# Reading a Mixed Surface: Binder Swaps Against an Actinomycete N-acetyltransferase

How can a small protein hold a surface that is greasy in one spot and charged in the next? The target is an N-acetyltransferase from Actinomycetes, an enzyme that moves an acetyl group onto an amine. At the site in question, its strand from E145 to D152 mixes nonpolar L146 and V147 with acidic E148 and basic R149 and R150. Helix residues Q136 and P140 lie nearby, as do L158 and Y160.

The target's sequence: MTDSSADSPAGNSAESPRDPEIRPAVLADVAAVKAVTDAAYGHYIERIGVVPQPMRADHAAEIAAGRVFVTGEPVVGLVVVEACEGHLFLHSIAVHPDAHGQGVGRRLLAFVDAHARALGLPEVRLYTNGKMWENQRLYPRYGYELVERRVDGPYDRLHYRKRLVR

The binder is a 74-residue minibinder. Its strand 2 pairs with the target strand through backbone H-bonds from R29, R31 and I33, while V28, R31 and F32 add side-chain contacts. Its helix 1 places L51 against L146, I54 against P140, and Q43 and T47 near R149.

The starting binder: MKKEKRTEYVLTLRLVDKETGEVRYKPVRSRFINVPEEEARKQAELTAEQLAEIEKPKFKVEVTITKVRSDDDD

The predicted pose of the binder on its target:
């Protein structure tokens, strides 16, 4: 039933010296971004009844806009973020299933916090599908609060907010 | 103009920290657009149960469900 997108805690609360850096994606990364996104989200199609938005995104456009950050050689993890008024929006986080259990997701979420702080933004926001039970347990552990569930036809979205402490 | 049916609940979690005794109230909106009211109430109740389970490791949890809007009442 569940595909754990959360990585196991490492013995280190921060990045180790040998972890691959998280870097802005470049257009040469488009195929890798698609592959990791499809691998991370593809199994949800049957559960939620729609293709998840990250799989439908125009990856080249998001990379060109500077919204995509990747990690790994080859790329095994990514986040897509957008600076909005008053918050950073986390559009997607994807970790290739072969890289689960290695702290990649935790490092990506820590990067999102650091990125929001570097931009002077006081909080991070996201939504996830209500049938992605794993995310409902994951995000509170990382300091996100559920603020709203909105069901609109086939779309069932849980909206989370993480207020960043200075 | 298309008229949308809207039903809205506030799920108020009263959280008592098991270690400190601190009490916190956490409101969560649950909004339904074009969903029959009976189904919307069932989904709000399920959401409340799931939220309580997430909080129970650290908190004693009481949940109150308040209907704050229903276009079906027009």
């Amino acid at each position: 039933m569940t595909d754990s997108s959360a990585d196991s805690p490492a013995g280190n609360s921060a990045e180790s010296p040998r972890d691959p850096e998280i870097r802005p994606a470049v257009l040469a990364d488009v195929a890798a971004v698609k592959a990791v996104t499809d691998a991370a989200y593809g199994h949800y199609i049957e559960r939620i009844g729609v293709v998840p938005q990250p799989m439908r995104a125009d990856h080249a456009a998001e990379i060109a806009a500077g919204r995509v950050f990747v990690t790994g050689e080859p790329v095994v993890g990514l986040v897509v973020v957008e600076a909005c008024e008053g918050h950073l929006f986390l559009h997607s986080i994807a970790v290739h299933p072969d890289a689960h259990g290695q702290g990649v997701g935790r490092r990506l979420l820590a990067f999102v916090d650091a990125h929001a702080r570097a931009l002077g933004l006081p909080e991070v926001r996201l939504y996830t599908n209500g049938k992605m039970w794993e995310n409902q347990r994951l995000y509170p552990r990382y300091g996100y609060e559920l603020v709203e569930r909105r069901v609109d036809g086939p779309y069932d979205r849980l909206h989370y907010r993480k207020r960043l402490v200075r | 103009m298309k008229k949308e049916k809207r039903t809205e609940y506030v799920l108020t979690l009263r959280l008592v920290d098991k270690e400190t005794g601190e009490v916190r109230y956490k409101p969560v909106r649950s909004r339904f657009i074009n969903v029959p009211e009976e189904e919307a109430r069932k989904q709000a109740e399920l959401t409340a149960e799931q939220l309580a389970e997430i909080e129970k490791p650290k908190f004693k949890v009481e949940v109150t469900i308040t209907k704050v809007r229903s276009d079906d009442d027009d």

The structures are modelled, and every verdict on binding rests on computed interface scores, not on experiments. Each step below tests one or more swaps on the best design so far.

## Step 1: R31K

Binder R31, in strand 2, forms a salt bridge with target E148 and sits close to the like-charged R150. Its backbone H-bonds with R149 and V151. What does the swap R31K do?

Result: It is predicted to be tolerated, with about the same score, and the best design so far stays as it is. K31 keeps the salt bridge and the backbone H-bonds, and it also packs against R150. The likely reason is that lysine preserves the positive charge that E148 attracts.

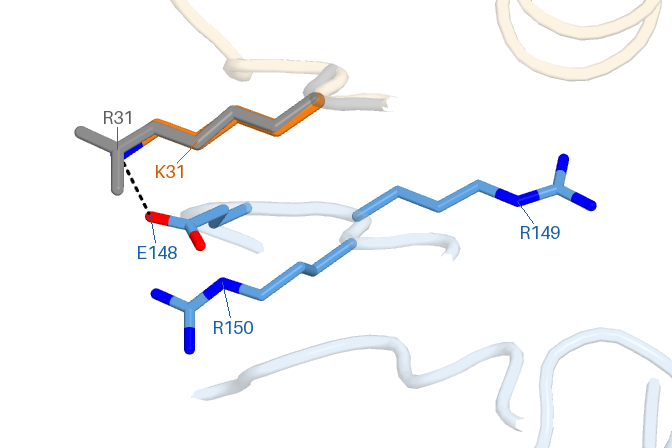
Close-up of R31K, old side chain gray and new one orange, with target residues E148, R149 and R150 in blue. In every panel, a dashed line is a polar contact in that particular model; the discussion ignores those that don't recur across predictions.

## Step 2: L51M and I54S

In helix 1, L51 rests on target L146 and I54 on P140. How does the design fare when L51M and I54S come together?

Result: The pair scores below the best design so far and is not kept. The model gives no reliable placement for either new side chain, so no contacts can be read. Small, polar serine probably offers P140 less nonpolar surface than isoleucine, but the pair does not show which swap matters.

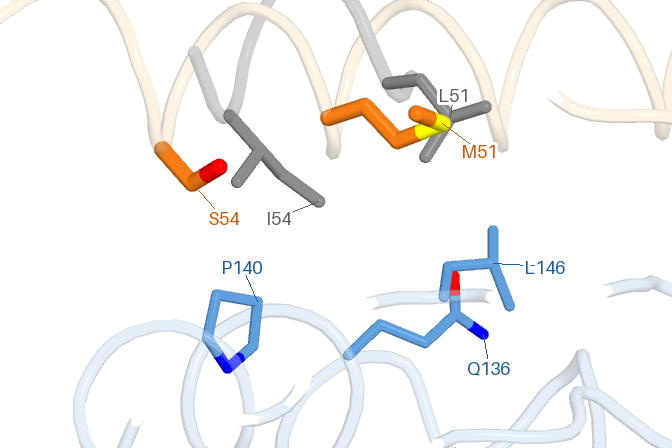
Close-up of I54S and L51M, with target residues Q136, P140 and L146.

## Step 3: R24K, V28I and F32L

All three positions are in strand 2. R24 only grazes target E145, V28 packs against L146, and F32 packs against V151. Are R24K, V28I and F32L, which all keep the general character of the side chain, harmless together?

Result: Predicted affinity decreases, and the trio is dropped. The new side chains cannot be placed with confidence. Each swap is conservative in charge or polarity, so simple chemistry does not explain the loss, nor can it be pinned on one residue.

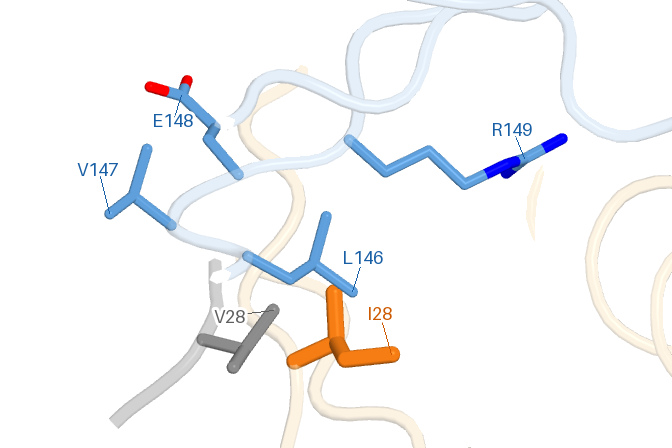
Close-up of V28I, with target residues L146, V147, E148 and R149.

## Step 4: R29K, I33V and Q43F

R29 packs on target E148, and its backbone H-bonds with V147 and R149. I33 packs on D152 and has a backbone H-bond with V151. From helix 1, Q43 H-bonds to R149. What follows from R29K, I33V and Q43F?

Result: Together they are expected to hurt, and the best design so far is unchanged. The modelled interface is too uncertain to show what replaces the old contacts. One possible factor is the loss of the polar Q43 side chain beside charged R149, though the three effects cannot be separated.

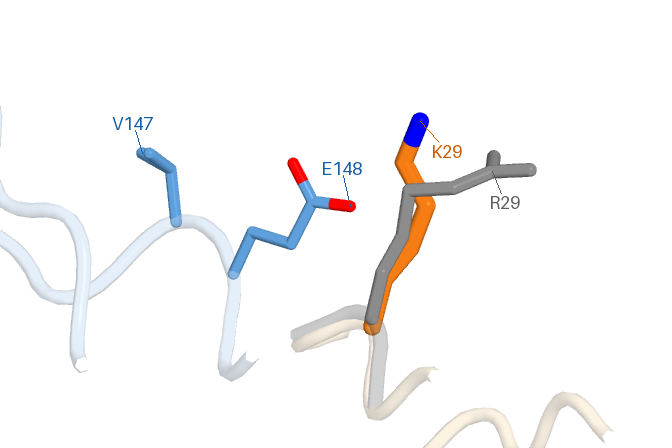
Close-up of R29K, with target residues V147 and E148.

## Step 5: K42R and Q43L

K42 has no steady contact with the target, while its neighbor Q43 H-bonds to target R149. Does the design gain or lose from K42R and Q43L?

Result: The pair scores above the best design so far, and both swaps are carried forward. R42 still has no steady contact, and L43 only brushes R149, so an H-bond disappears. Elsewhere, binder V35 now packs on target V151. That added nonpolar contact may help, but the contacts do not settle which swap deserves credit.

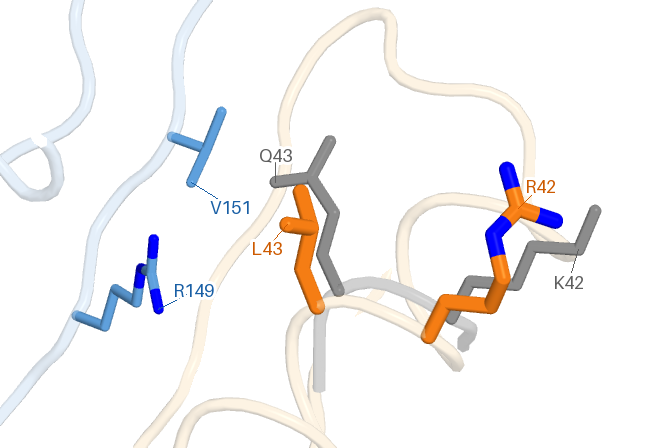
Close-up of Q43L and K42R, with target residues R149 and V151.

## Step 6: R29F, R31E and F32Y

R29 still packs on target E148, R31 still forms its salt bridge there, and F32 still packs on V151. What happens with R29F, R31E and F32Y?

Result: This trio is predicted to be damaging and is not kept. None of the new side chains has a dependable position. R31E puts a negative charge where a positive one had faced E148, so repulsion is a plausible cause, although the other two swaps may contribute.

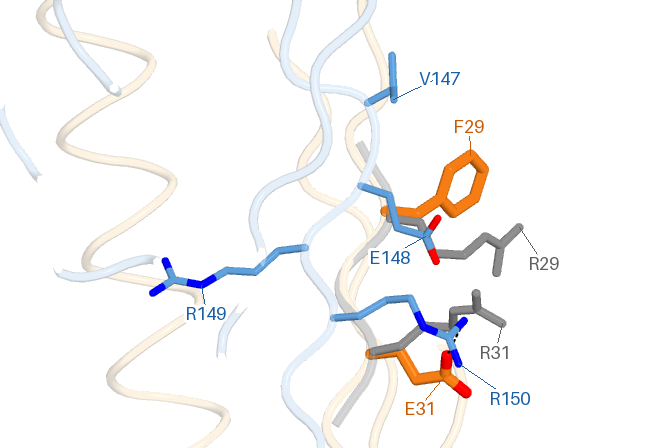
Close-up of R31E and R29F, with target residues V147, E148, R149 and R150.

## Step 7: P27K

P27 sits in strand 2, just before V28, and has no steady contact with the target. Can a swap here, P27K, matter?

Result: Yes. Predicted affinity increases, and K27 joins the best design so far. As the only swap, it accounts for the gain, yet K27 merely skims target V147. The contacts do not explain the improvement.

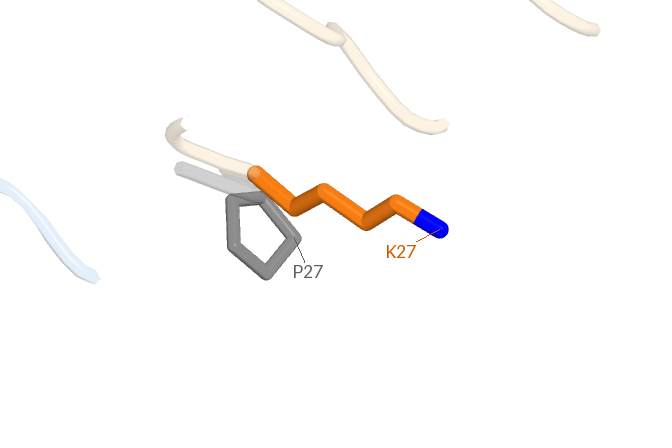
Close-up of P27K; no target residue is close enough to be drawn.

## Step 8: V28F and I33W

V28 packs on target L146. I33 packs on D152 and keeps its backbone H-bond with V151. Do larger aromatic side chains suit these places, as V28F and I33W?

Result: The pair scores far below the best design so far and is discarded. Neither aromatic ring is placed convincingly. Both are much bulkier than what they replace, so crowding along the paired strands is a reasonable suspicion, with the blame shared between them.

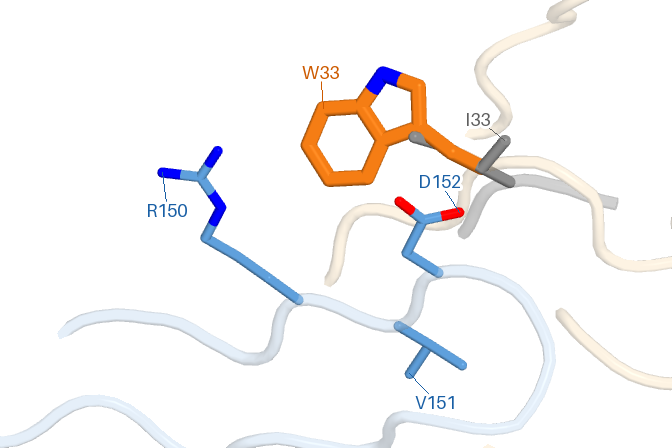
Close-up of I33W, with target residues R150, V151 and D152.

## Step 9: Q50M

In the best design so far, Q50 of helix 1 H-bonds to target Q136. What is the effect of trading that polar side chain for a nonpolar one, Q50M?

Result: The swap is predicted to be advantageous, and M50 is kept. It gives up the H-bond for light touches on Q136, L146, L158 and Y160. The flexible, nonpolar side chain probably suits this largely nonpolar neighborhood better.

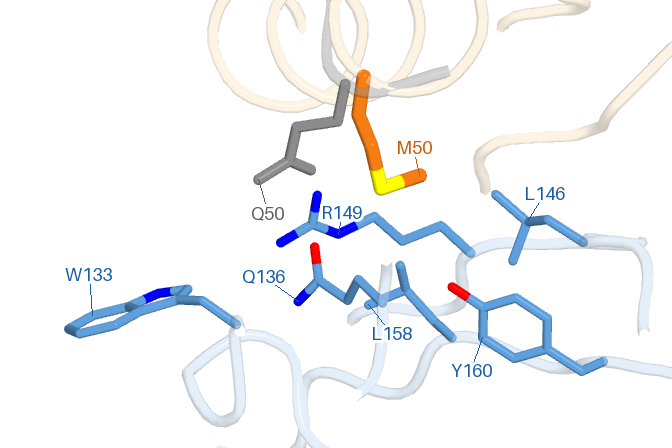
Close-up of Q50M, with target residues W133, Q136, L146, R149, L158 and Y160.

## Step 10: L51F

L51 packs on target L146. Would a larger nonpolar side chain, L51F, do the same job?

Result: Predicted affinity decreases sharply, and L51 stays. F51 still packs on L146 and even adds Y160, so the contact list alone would suggest the opposite. Perhaps the larger, stiffer ring fits poorly in the space that leucine fills.

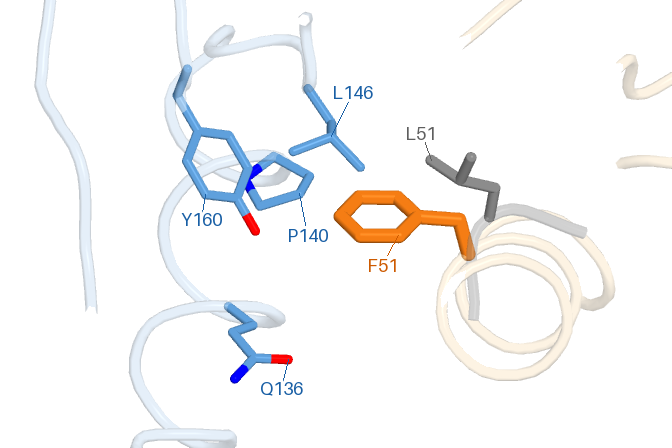
Close-up of L51F, with target residues Q136, P140, L146 and Y160.

## Step 11: S30L and T64I

S30, in strand 2, lightly touches target R149. T64, in strand 3, has no steady contact with the target. What do S30L and T64I bring?

Result: Together they are expected to help, and both are carried forward. L30 packs on R149, while I64 still makes no steady contact. Leucine can cover the nonpolar part of the arginine side chain, which may explain the gain, though T64I is not ruled out as a contributor.

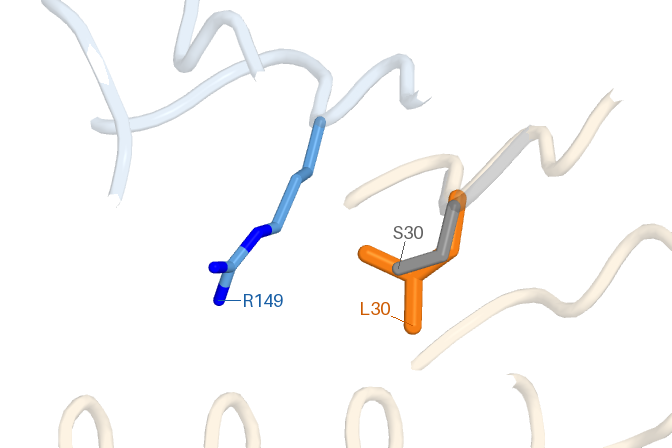
Close-up of S30L, with target residue R149.

## Step 12: A52R, I54V and E55Y

Of these three helix 1 residues, only I54 has a steady contact, packing on target P140. How do A52R, I54V and E55Y score together?

Result: The trio scores above the best design so far and replaces it. V54 still packs on P140, Y55 just reaches E145, and R52 has no steady contact. Valine's nonpolar surface evidently still serves P140, but the source of the gain remains unresolved.

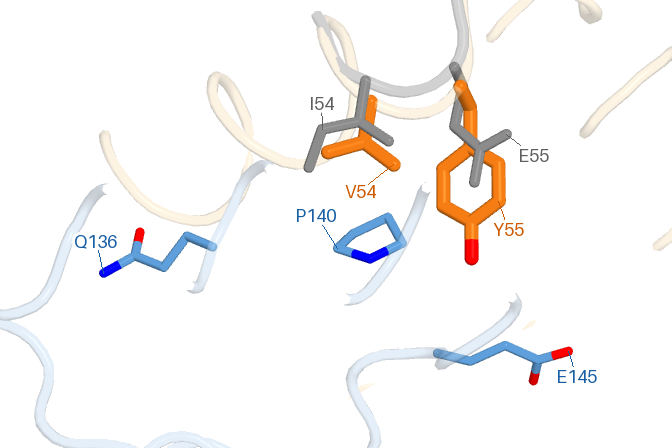
Close-up of I54V and E55Y, with target residues Q136, P140 and E145.

## Step 13: R24F and K26T

In the best design so far, K26 forms a salt bridge with target E145, while R24 has no steady contact. Is that salt bridge needed, if R24F and K26T are made together?

Result: Apparently not by much. The pair is predicted to be tolerated, scoring about the same, and the best design so far stands. T26 only grazes E145 and F24 touches nothing steadily. The salt bridge may add little, unless R24F offsets its loss.

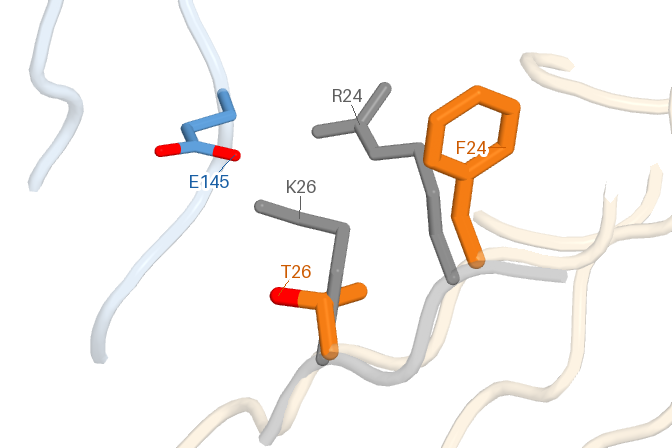
Close-up of K26T and R24F, with target residue E145.

## Step 14: L30Y

L30 now packs on target R149. Can an aromatic side chain with a hydroxyl group, L30Y, take its place?

Result: It is expected to hurt badly, and L30 remains. Y30 also packs on R149, so losing that contact is not the cause. The larger ring may fit less well than leucine, but the contacts do not prove it.

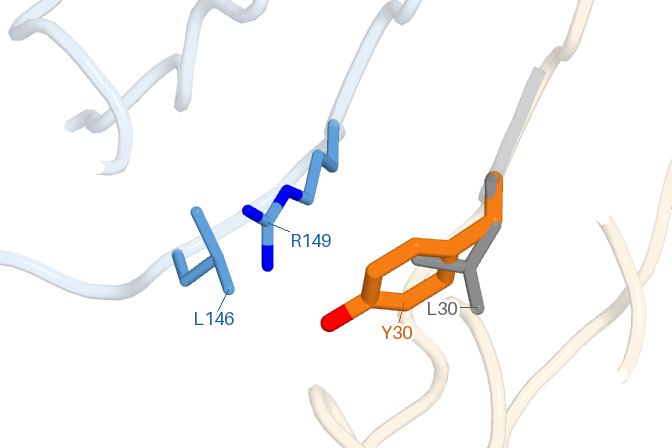
Close-up of L30Y, with target residues L146 and R149.

## Step 15: T47E and L51F

T47 H-bonds to target R149, and L51 packs on L146. Does an acidic side chain facing R149 pay off when T47E is paired with L51F?

Result: The pair is predicted to be strongly damaging and is rejected. E47 does form a salt bridge with R149 and packs on L146, and F51 packs on L146 too. Since L51F alone already costs a great deal in step 10, it may account for the loss; T47E on its own remains unjudged.

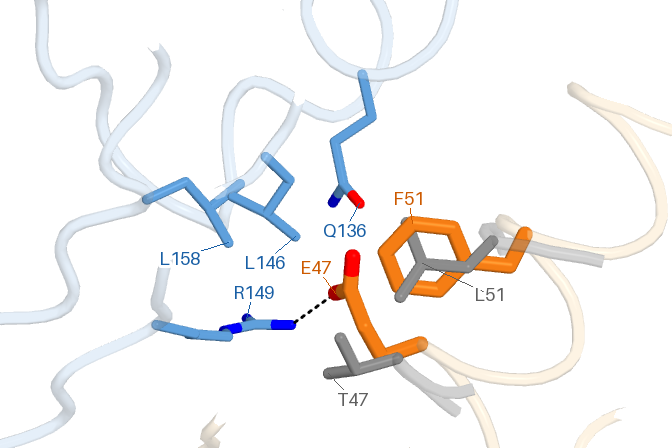
Close-up of T47E and L51F, with target residues Q136, L146, R149 and L158.

## Step 16: V28Y

V28 packs on target L146, beside R29, whose backbone pairs with V147. What does V28Y do as a single swap?

Result: It scores far below the best design so far, so V28 stays. Y28 still packs on L146, but the backbone H-bond between R29 and V147 is lost. The bulkier side chain probably disturbs the strand pairing.

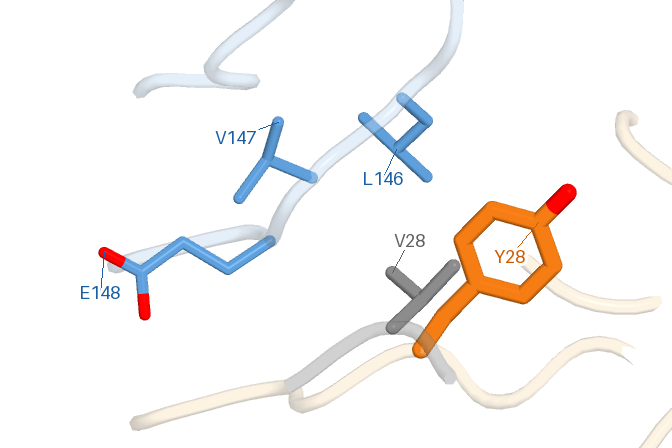
Close-up of V28Y, with target residues L146, V147 and E148.

## The design that emerges

The best design overall is the one reached in step 12. It carries P27K, S30L, K42R, Q43L, Q50M, A52R, I54V, E55Y and T64I, and its predicted affinity is far better than that of the starting binder.

The final binder: MKKEKRTEYVLTLRLVDKETGEVRYKKVRLRFINVPEEEARRLAELTAEMLREVYKPKFKVEVIITKVRSDDDD

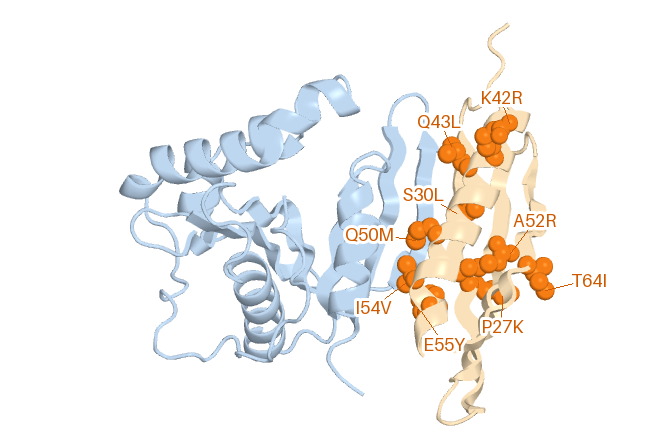
The whole final complex, target pale blue and binder pale orange, with the side chains that differ from the start as orange spheres.

## What this target wants from a binder

The predictions favor a strand that pairs with target residues V147 to G153 through the backbones of R29, R31 and I33. Within it, position 28 wants a compact nonpolar side chain against L146: valine holds, and tyrosine alone costs a great deal. Position 30 favors leucine over R149, not tyrosine. Position 31 wants a positive charge facing E148, from arginine or lysine; glutamate appears only in a losing trio. Lysine beats proline at 27, for reasons the contacts leave open.

On the helix, the predictions favor leucine at 51 against L146, methionine at 50 near L158 and Y160, and a branched nonpolar side chain at 54 against P140. Leucine at 43 is acceptable alongside R42.

What to avoid is chiefly aromatic bulk at 28, 30 and 51, even where it keeps the expected contact. R29, F32 and I33 are best left alone, with some doubt, because their swaps were tried only in groups. The broader lesson is that fit matters as much as contact: an extra touch or salt bridge does not guarantee a better predicted binder.